Mutational analysis of a nanobody designed against a DUF397 protein

The target was a DUF397 domain-containing protein from Amycolatopsis, possibly a single domain of it, and the binder was a 112-residue nanobody.

Target sequence: MTTSPPRFADHEFRKAARSEPKQNCVRVARRDGWVEVRDDKLQGRPEYATRALRLTEADFDDYQMAVREGRQQVGHSLETVRRDSDGMYVFRHRDVPSIELEFTFDEVNAFLDGVVKGEFDLSAYAAA

Starting nanobody: EVQLVESGGGLVQAGGSLRLSCVASGINVRLEFLAWYRQPPGNERDWVATIFNDYINYADSVKGRFTVSRDNAKNTLYLQMNSLEPEDTATYYCWDRFLNIWGQGTLVTVSS

Modelled complex:
């Protein structure tokens, strides 16, 4: 694993297959021991790259395993918090809480569907 | 205003069966990420089963004996428990991952 995240090209970001082609979604790239999570709603804006969550592949895969095994969050870097006022879901990195991404229920539903189906596993990126 | 209410617990002999229900209000079980947990007396809550969309997963200790399902028309999650063993004695809870909300629990006691 490198000591710093690589710079990901736009084509390296994947979305869940359940997302419709024009639907905004959670975008995930992974390579060289790092994962970057972006918000499709920010495409075409400077914030698309600067408001991004970055975590190690190990931490991301621990999160994915916890989801698949029905475990509650246990010390994972990636956190989600539902905001009662509008029902949005806020994604943030535990250690860098100043960067937050906001997603709708439908966006999170599609993302988690991709997680349980292995669509964000390392092997899915190697096949591309 | 969101509630999860478990029922169907009781006393059963080893080798017996029970079906637990978790009736939801304020949410749609078809769209939710739901799980069953259990808490044996004097122990921590243990994961039992998960259902989300078409995805279903079970703890190793219950595979082949327990089946999770839902009835969208009744907005209800079920846990069918077969071949019960004394080690299955616990309070059973349903849990919604999206809202992080638990039901009150239903007690299952399996006698030998």
């Amino acid at each position: 694993m490198t000591t710093s995240p690589p710079r990901f090209a736009d084509h390296e970001f994947r979305k869940a297959a359940r997302s419709e082609p024009k639907q905004n979604c959670v975008r995930v790239a992974r390579r060289d021991g790092w994962v970057e999570v972006r918000d499709d709603k920010l495409q075409g804006r400077p914030e698309y790259a600067t408001r991004a969550l970055r975590l190690t592949e190990a931490d991301f895969d621990d999160y994915q395993m916890a989801v698949r095994e029905g475990r509650q969050q246990v010390g994972h870097s990636l956190e989600t918090v539902r905001r009662d006022s509008d029902g949005m879901y806020v994604f943030r990195h535990r250690d860098v809480p100043s960067i937050e991404l906001e997603f709708t229920f439908d966006e999170v539903n599609a993302f988690l569907d991709g997680v349980v189906k292995g669509e964000f596993d390392l092997s899915a990126y190697a096949a591309a | 205003e969101v509630q999860l209410v478990e029922s169907g617990g009781g006393l059963v002999q080893a080798g017996g069966s029970l079906r637990l229900s978790c009736v939801a209000s304020g949410i749609n079980v078809r769209l939710e990420f739901l799980a069953w947990y259990r808490q044996p007396p004097g122990n921590e809550r243990d994961w039992v089963a998960t259902i989300f969309n078409d995805y279903i997963n079970y703890a190793d200790s219950v595979k082949g004996r327990f089946t999770v399902s839902r009835d969208n028309a009744k907005n209800t999650l079920y846990l069918q428990m077969n071949s019960l063993e004394p080690e299955d004695t616990a309070t059973y809870y349903c849990w919604d991952r999206f809202l992080n909300i638990w039901g009150q629990g239903t007690l299952v006691t399996v006698s030998s």

The site comprised a helix and adjoining loop (Ala66 to Gln73), another helical face (Phe105 to Val116), the strand residues Arg82 and Tyr89, and Arg18 in a loop. Numbering is sequential along each chain and follows no antibody scheme. All structures and binding changes were computed by a predictive model, and none was measured. Each mutant was built on the baseline, the best design up to that point. Mutated positions belong to the binder, and their partners to the target.

Mutant 1. Asn53→Arg replaced a CDR2 residue that hydrogen-bonded to Asp113. The binder bearing it was predicted to outperform the starting design and became the baseline. Arg53 formed a salt bridge with Asp113, hydrogen-bonded to Asn109 and lay against Arg18. The new pairings apparently outweighed any repulsion between the arginines.

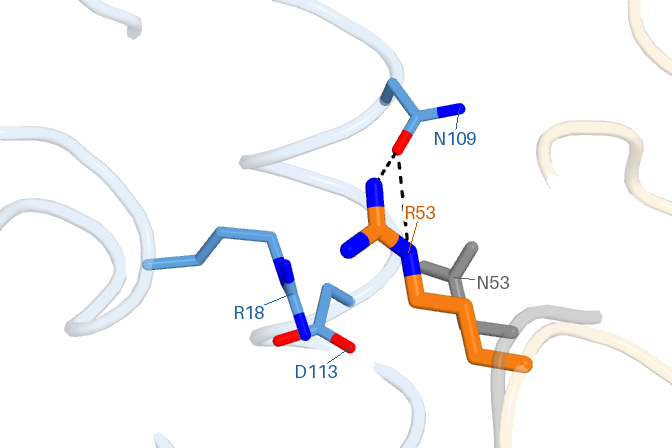
Asn53→Arg beside target Arg18, Asn109 and Asp113, with the old side chain gray, the new one orange and target residues blue. Only one of the repeated predictions is pictured each time, with dashes for its possible hydrogen bonds; the discussion ignores those that don't recur across predictions.

Mutant 2. Trp95→His altered a CDR3 residue that rested against Gln72. Model output indicated severely impaired binding, and the baseline was kept. No reliable pose emerged, so the cause was uncertain, although histidine may have been too small and polar to replace the indole.

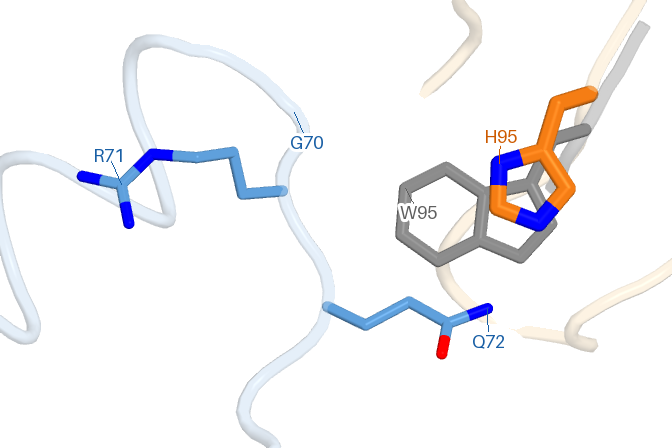
Trp95→His with target Gly70, Arg71 and Gln72.

Mutant 3. Trp95→Tyr and Leu99→Tyr changed the CDR3 residues touching Gln72 and Arg82, respectively. If tested, this mutant should come out about level with the baseline, which was retained. Both tyrosines preserved those contacts, and Tyr95 also reached Gly70. The binder's Tyr37 and Thr50 gained hydrogen bonds to the target backbone while its Asn57 lost one. A large aromatic ring seemed sufficient at position 95.

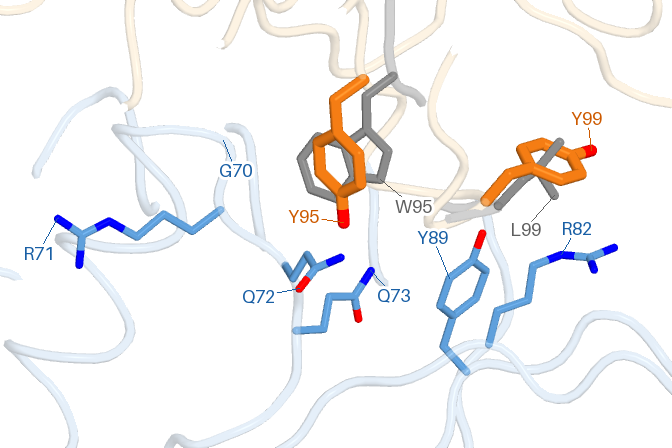
Trp95→Tyr and Leu99→Tyr with target Gly70 to Gln73, Arg82 and Tyr89.

Mutant 4. Arg53→Ser removed the partner of Asp113, while Arg97→Phe replaced a CDR3 residue that contacted Val67 and hydrogen-bonded to the Arg71 backbone. The pair was predicted to underperform the baseline and was dropped. Ser53 hydrogen-bonded only to Arg18, Phe97 merely grazed the target, and the binder's Phe52 lost contact with Asn109 and Asp113. Either mutation could have been responsible.

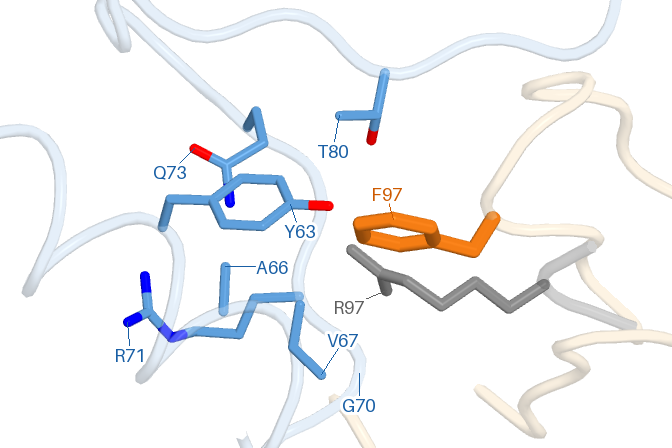
Arg97→Phe with target residues including Tyr63, Val67, Arg71 and Thr80.

Mutant 5. Arg53→Leu changed the residue paired with Asp113, and Asn57→His changed a CDR2 residue bonded to the Arg68 backbone. Modelled binding was greatly impaired, and neither was kept. Without a dependable pose, the loss could not be divided between these two polar positions.

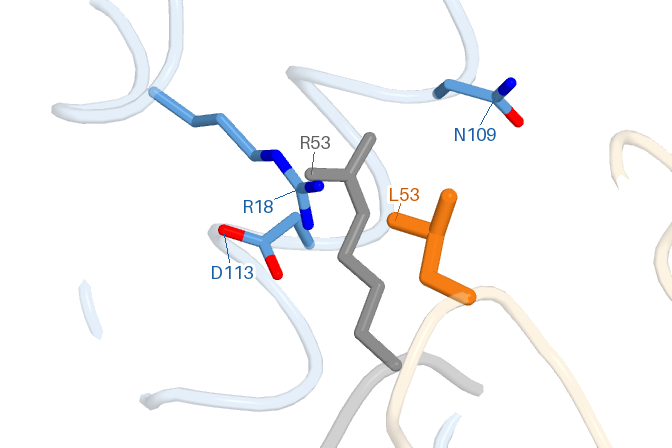
Arg53→Leu with target Arg18, Asn109 and Asp113.

Mutant 6. Arg53→Gly and Arg97→Asn replaced the arginines that engaged Asp113 and the Arg71 backbone. This mutant would be expected to fall far behind the baseline, which remained in place. Both new residues scarcely touched the target, and binder residues 31 and 98 lost their backbone hydrogen bonds to Asn109 and Tyr89. The replacements probably lacked the necessary reach, although their effects were not separable.

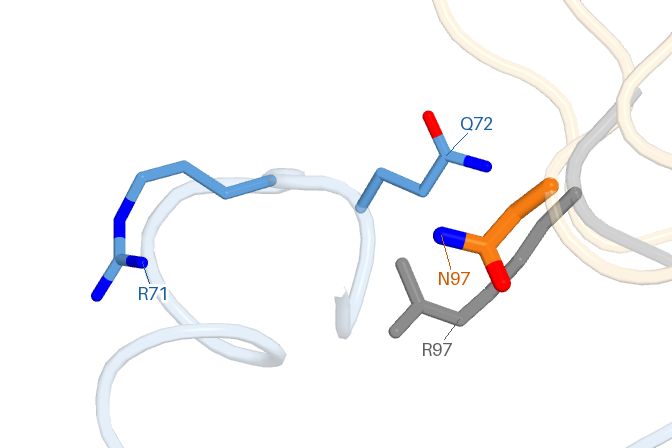
Arg97→Asn with target Arg71 and Gln72, the old binder superimposed on the new pose.

Mutant 7. Phe98→Tyr added a hydroxyl to a CDR3 side chain nestled among Tyr89, Phe105, Val108, Asn109 and Leu112. The binder bearing it was predicted to underperform the baseline and was set aside. Tyr98 kept all these contacts and added a hydrogen bond to Asn109, so the contacts did not explain the decline. Extra bulk, or the cost of burying a hydroxyl, may have contributed.

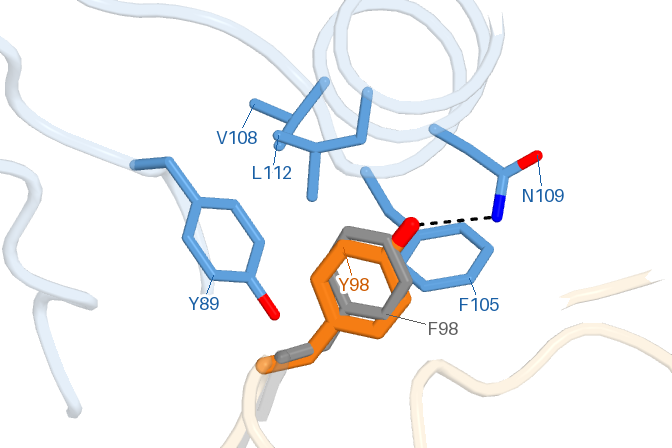
Phe98→Tyr with target Tyr89, Phe105, Val108, Asn109 and Leu112.

Mutant 8. Phe98→Asp exchanged the ring in the same pocket for a carboxylate. Model output showed a large loss of binding, leaving the baseline unchanged. Asp98 contacted only Tyr89, and the binder's Arg53 lost its salt bridge, although its Glu32 gained one with Arg82. A short, charged side chain was probably ill suited to this mostly hydrophobic pocket.

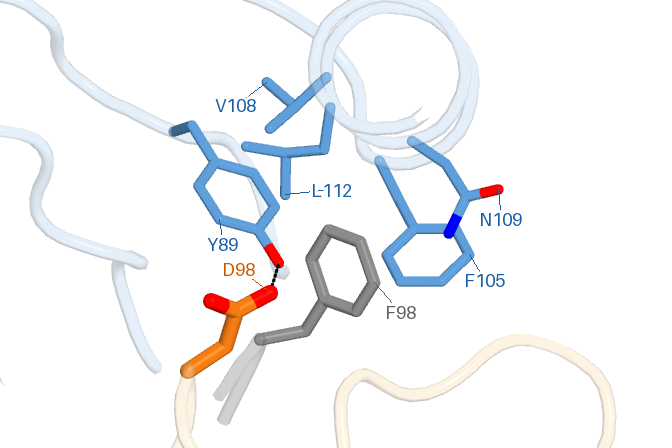
Phe98→Asp with target Tyr89, Phe105, Val108, Asn109 and Leu112.

Mutant 9. Arg53→Leu, now alone, replaced the side chain contacting Arg18, Asn109 and Asp113. If tested, it should finish far behind the baseline, so Arg53 stayed. Again no credible pose was obtained, showing that this mutation sufficed for a decline like that of mutant 5. Leucine presumably could not satisfy these polar neighbours as asparagine or arginine did.

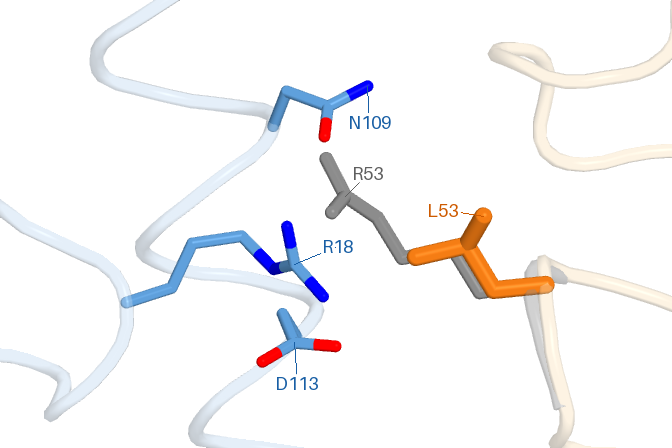
Arg53→Leu with target Arg18, Asn109 and Asp113, the mutant superimposed on the earlier design's pose.

Mutant 10. Phe98→Leu placed an aliphatic residue where the ring had met Tyr89, Phe105, Val108, Asn109 and Leu112. This binder was predicted to outperform the baseline and replaced it. Leu98 preserved every contact, including the backbone hydrogen bond to Tyr89. The binder's Leu99 now reached Phe105, and its Tyr37 and Trp102 engaged Gln72. The smaller hydrophobic side chain may have let the surrounding residues settle closer.

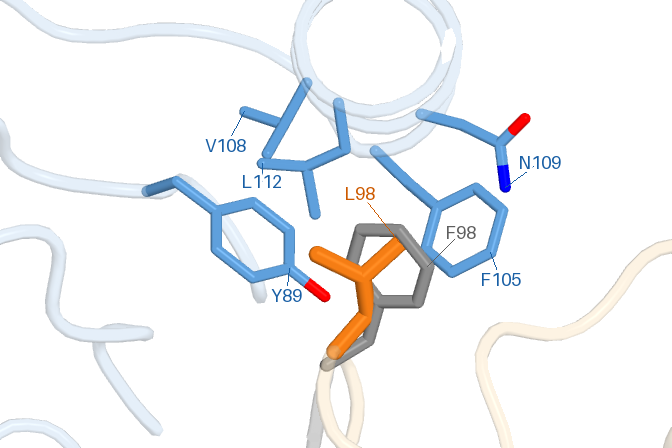
Phe98→Leu with target Tyr89, Phe105, Val108, Asn109 and Leu112.

Mutant 11. Thr50→Ile and Phe52→Leu both lay in CDR2, where the threonine skirted Glu69 and Gly70 and the phenylalanine covered Asn109, Leu112, Asp113 and Val116. Modelled binding was essentially unaltered, and neither was adopted. Ile50 lay against Arg68 and Gly70, whereas Leu52 kept only Leu112 and Asp113, and the binder's Arg97 lost its contacts. Gains and losses may have cancelled.

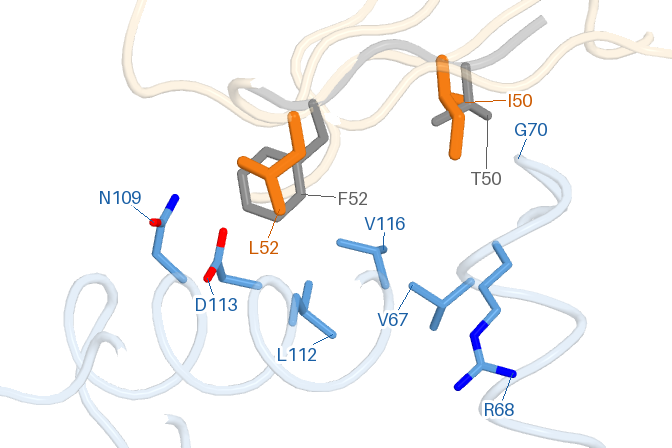
Thr50→Ile and Phe52→Leu with target residues including Arg68, Gly70, Leu112 and Asp113.

Mutant 12. Phe33→Glu replaced a CDR1 ring lying against Val67 and Leu112. The mutant would be expected to trail the baseline and was discarded. Glu33 made only glancing contact, and the neighbouring interactions gained in mutant 10 disappeared. A carboxylate was probably a poor match for nonpolar side chains and backbone carbonyls.

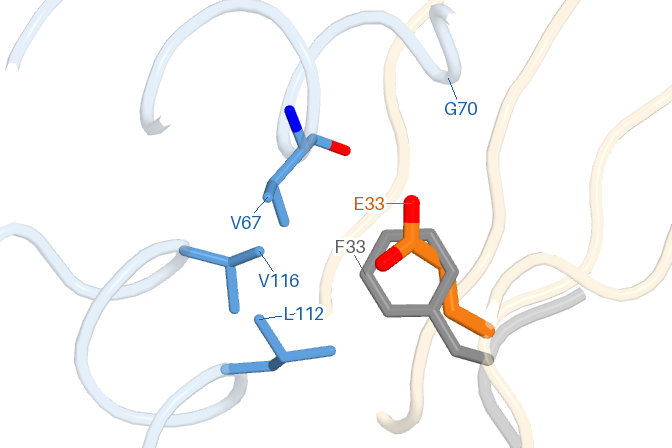
Phe33→Glu with target Val67, Gly70, Leu112 and Val116.

Mutant 13. Leu31→Tyr changed a CDR1 residue whose backbone hydrogen-bonded to Asn109, and Leu98→Gly removed the side chain in the Phe105 pocket. The pair was predicted to underperform the baseline by a wide margin and was not kept. Both positions retained their backbone hydrogen bonds, but Gly98 lost all packing, and the binder's Arg97 disengaged. The emptied pocket was the likelier cause, though it was not tested alone.

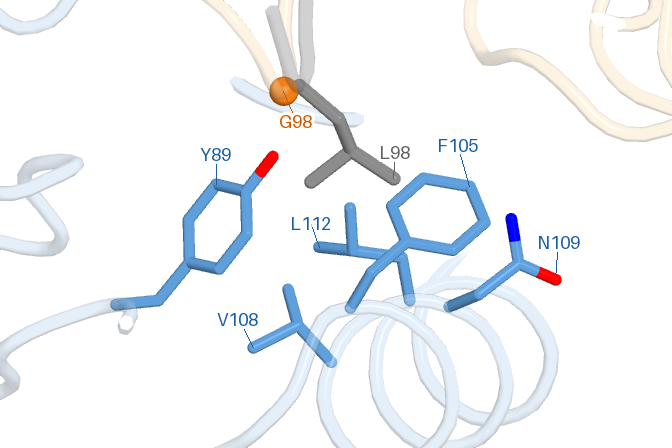
Leu98→Gly with target Tyr89, Phe105, Val108, Asn109 and Leu112.

Mutant 14. Leu31→Asn and Leu98→Thr introduced polar residues at the same Asn109 contact and pocket. Model output indicated impaired binding, and the baseline stood. Asn31 kept the backbone hydrogen bond, while Thr98 touched Tyr89 and Phe105 but no longer Val108, Asn109 or Leu112. Incomplete filling of the pocket was plausibly responsible, although Asn31 may have contributed.

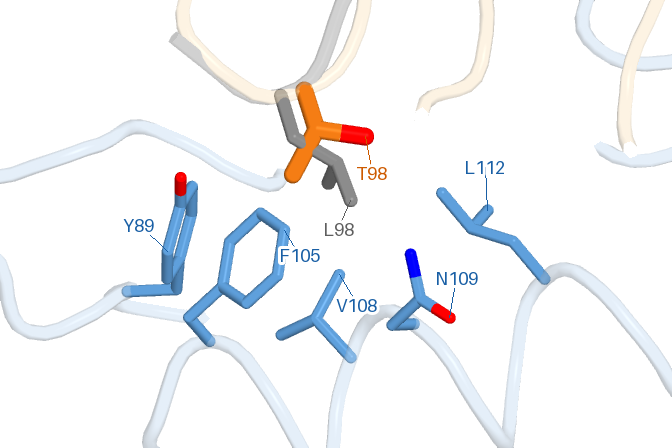
Leu98→Thr with target Tyr89, Phe105, Val108, Asn109 and Leu112.

Mutant 15. Leu31→Ile and Glu32→Asn altered adjacent CDR1 residues, the first bonded through its backbone to Asn109 and the second resting against Phe105. If tested, this mutant should come out ahead, and it became the baseline. Ile31 kept the hydrogen bond, and Asn32 only brushed Phe105 and Asn109. No new contact explained the gain, though removing a charge beside Phe105 may have helped.

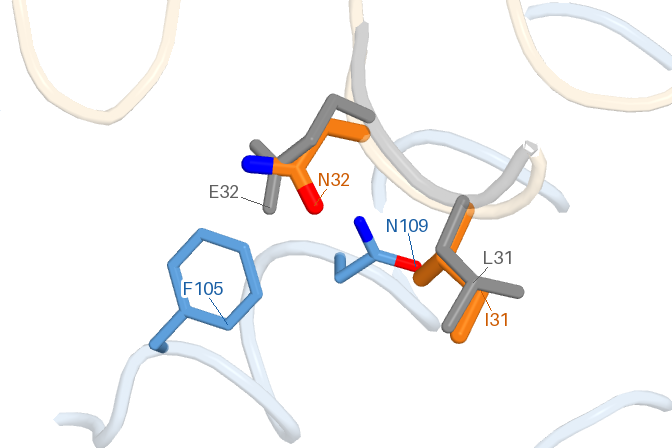
Leu31→Ile and Glu32→Asn with target Phe105 and Asn109.

Mutant 16. Ile31→Thr changed the residue bonded to Asn109, and Phe33→Tyr added a hydroxyl to the ring against Val67 and Leu112. The binder bearing both was predicted to outperform the baseline and succeeded it. Thr31 preserved the backbone hydrogen bond. Tyr33 gave up Leu112 but stayed against Val67 and hydrogen-bonded to the Val67 and Gly70 backbone. These bonds offered a plausible explanation, although neither mutation was isolated.

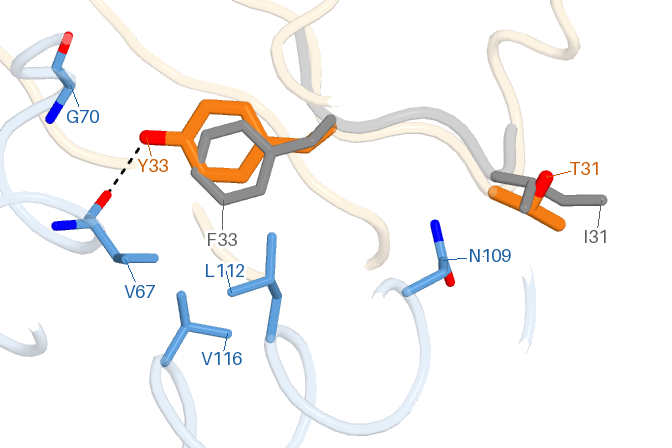
Ile31→Thr and Phe33→Tyr with target residues including Val67, Gly70, Asn109 and Leu112.

Mutant 16 was the best design overall, differing from the start by Leu31→Thr, Glu32→Asn, Phe33→Tyr, Asn53→Arg and Phe98→Leu. Its interface was modelled with confidence, and its predicted binding far exceeded that of the starting design.

Final nanobody: EVQLVESGGGLVQAGGSLRLSCVASGINVRTNYLAWYRQPPGNERDWVATIFRDYINYADSVKGRFTVSRDNAKNTLYLQMNSLEPEDTATYYCWDRLLNIWGQGTLVTVSS

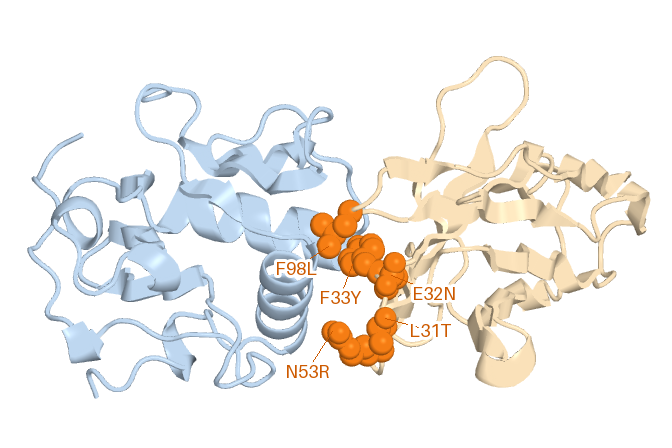
The final complex, with the target pale blue, the binder pale orange and side chains differing from the start as orange spheres.

The predictions favoured arginine at binder position 53, paired with the target's Asp113 and Asn109, and a medium-sized hydrophobic residue at 98, where leucine best suited the pocket between Tyr89, Phe105, Val108 and Leu112. They also favoured an aromatic ring at 33 against Val67, with tyrosine able to bond to the backbone, and a large aromatic at 95 against Gln72. The binder's Tyr37, Tyr55, Asn57 and Arg97 supplied further hydrogen bonds to the target backbone from Arg68 to Arg71, and its Phe52 covered the helix around Leu112, although none was varied alone. Position 31 bonded through its backbone whatever the side chain, and a neutral residue at 32 accompanied improvement. The choices to avoid, on these predictions, were leucine at 53, histidine at 95, acidic residues at 33 or 98, tyrosine at 98, and probably any side chain too small to fill that pocket.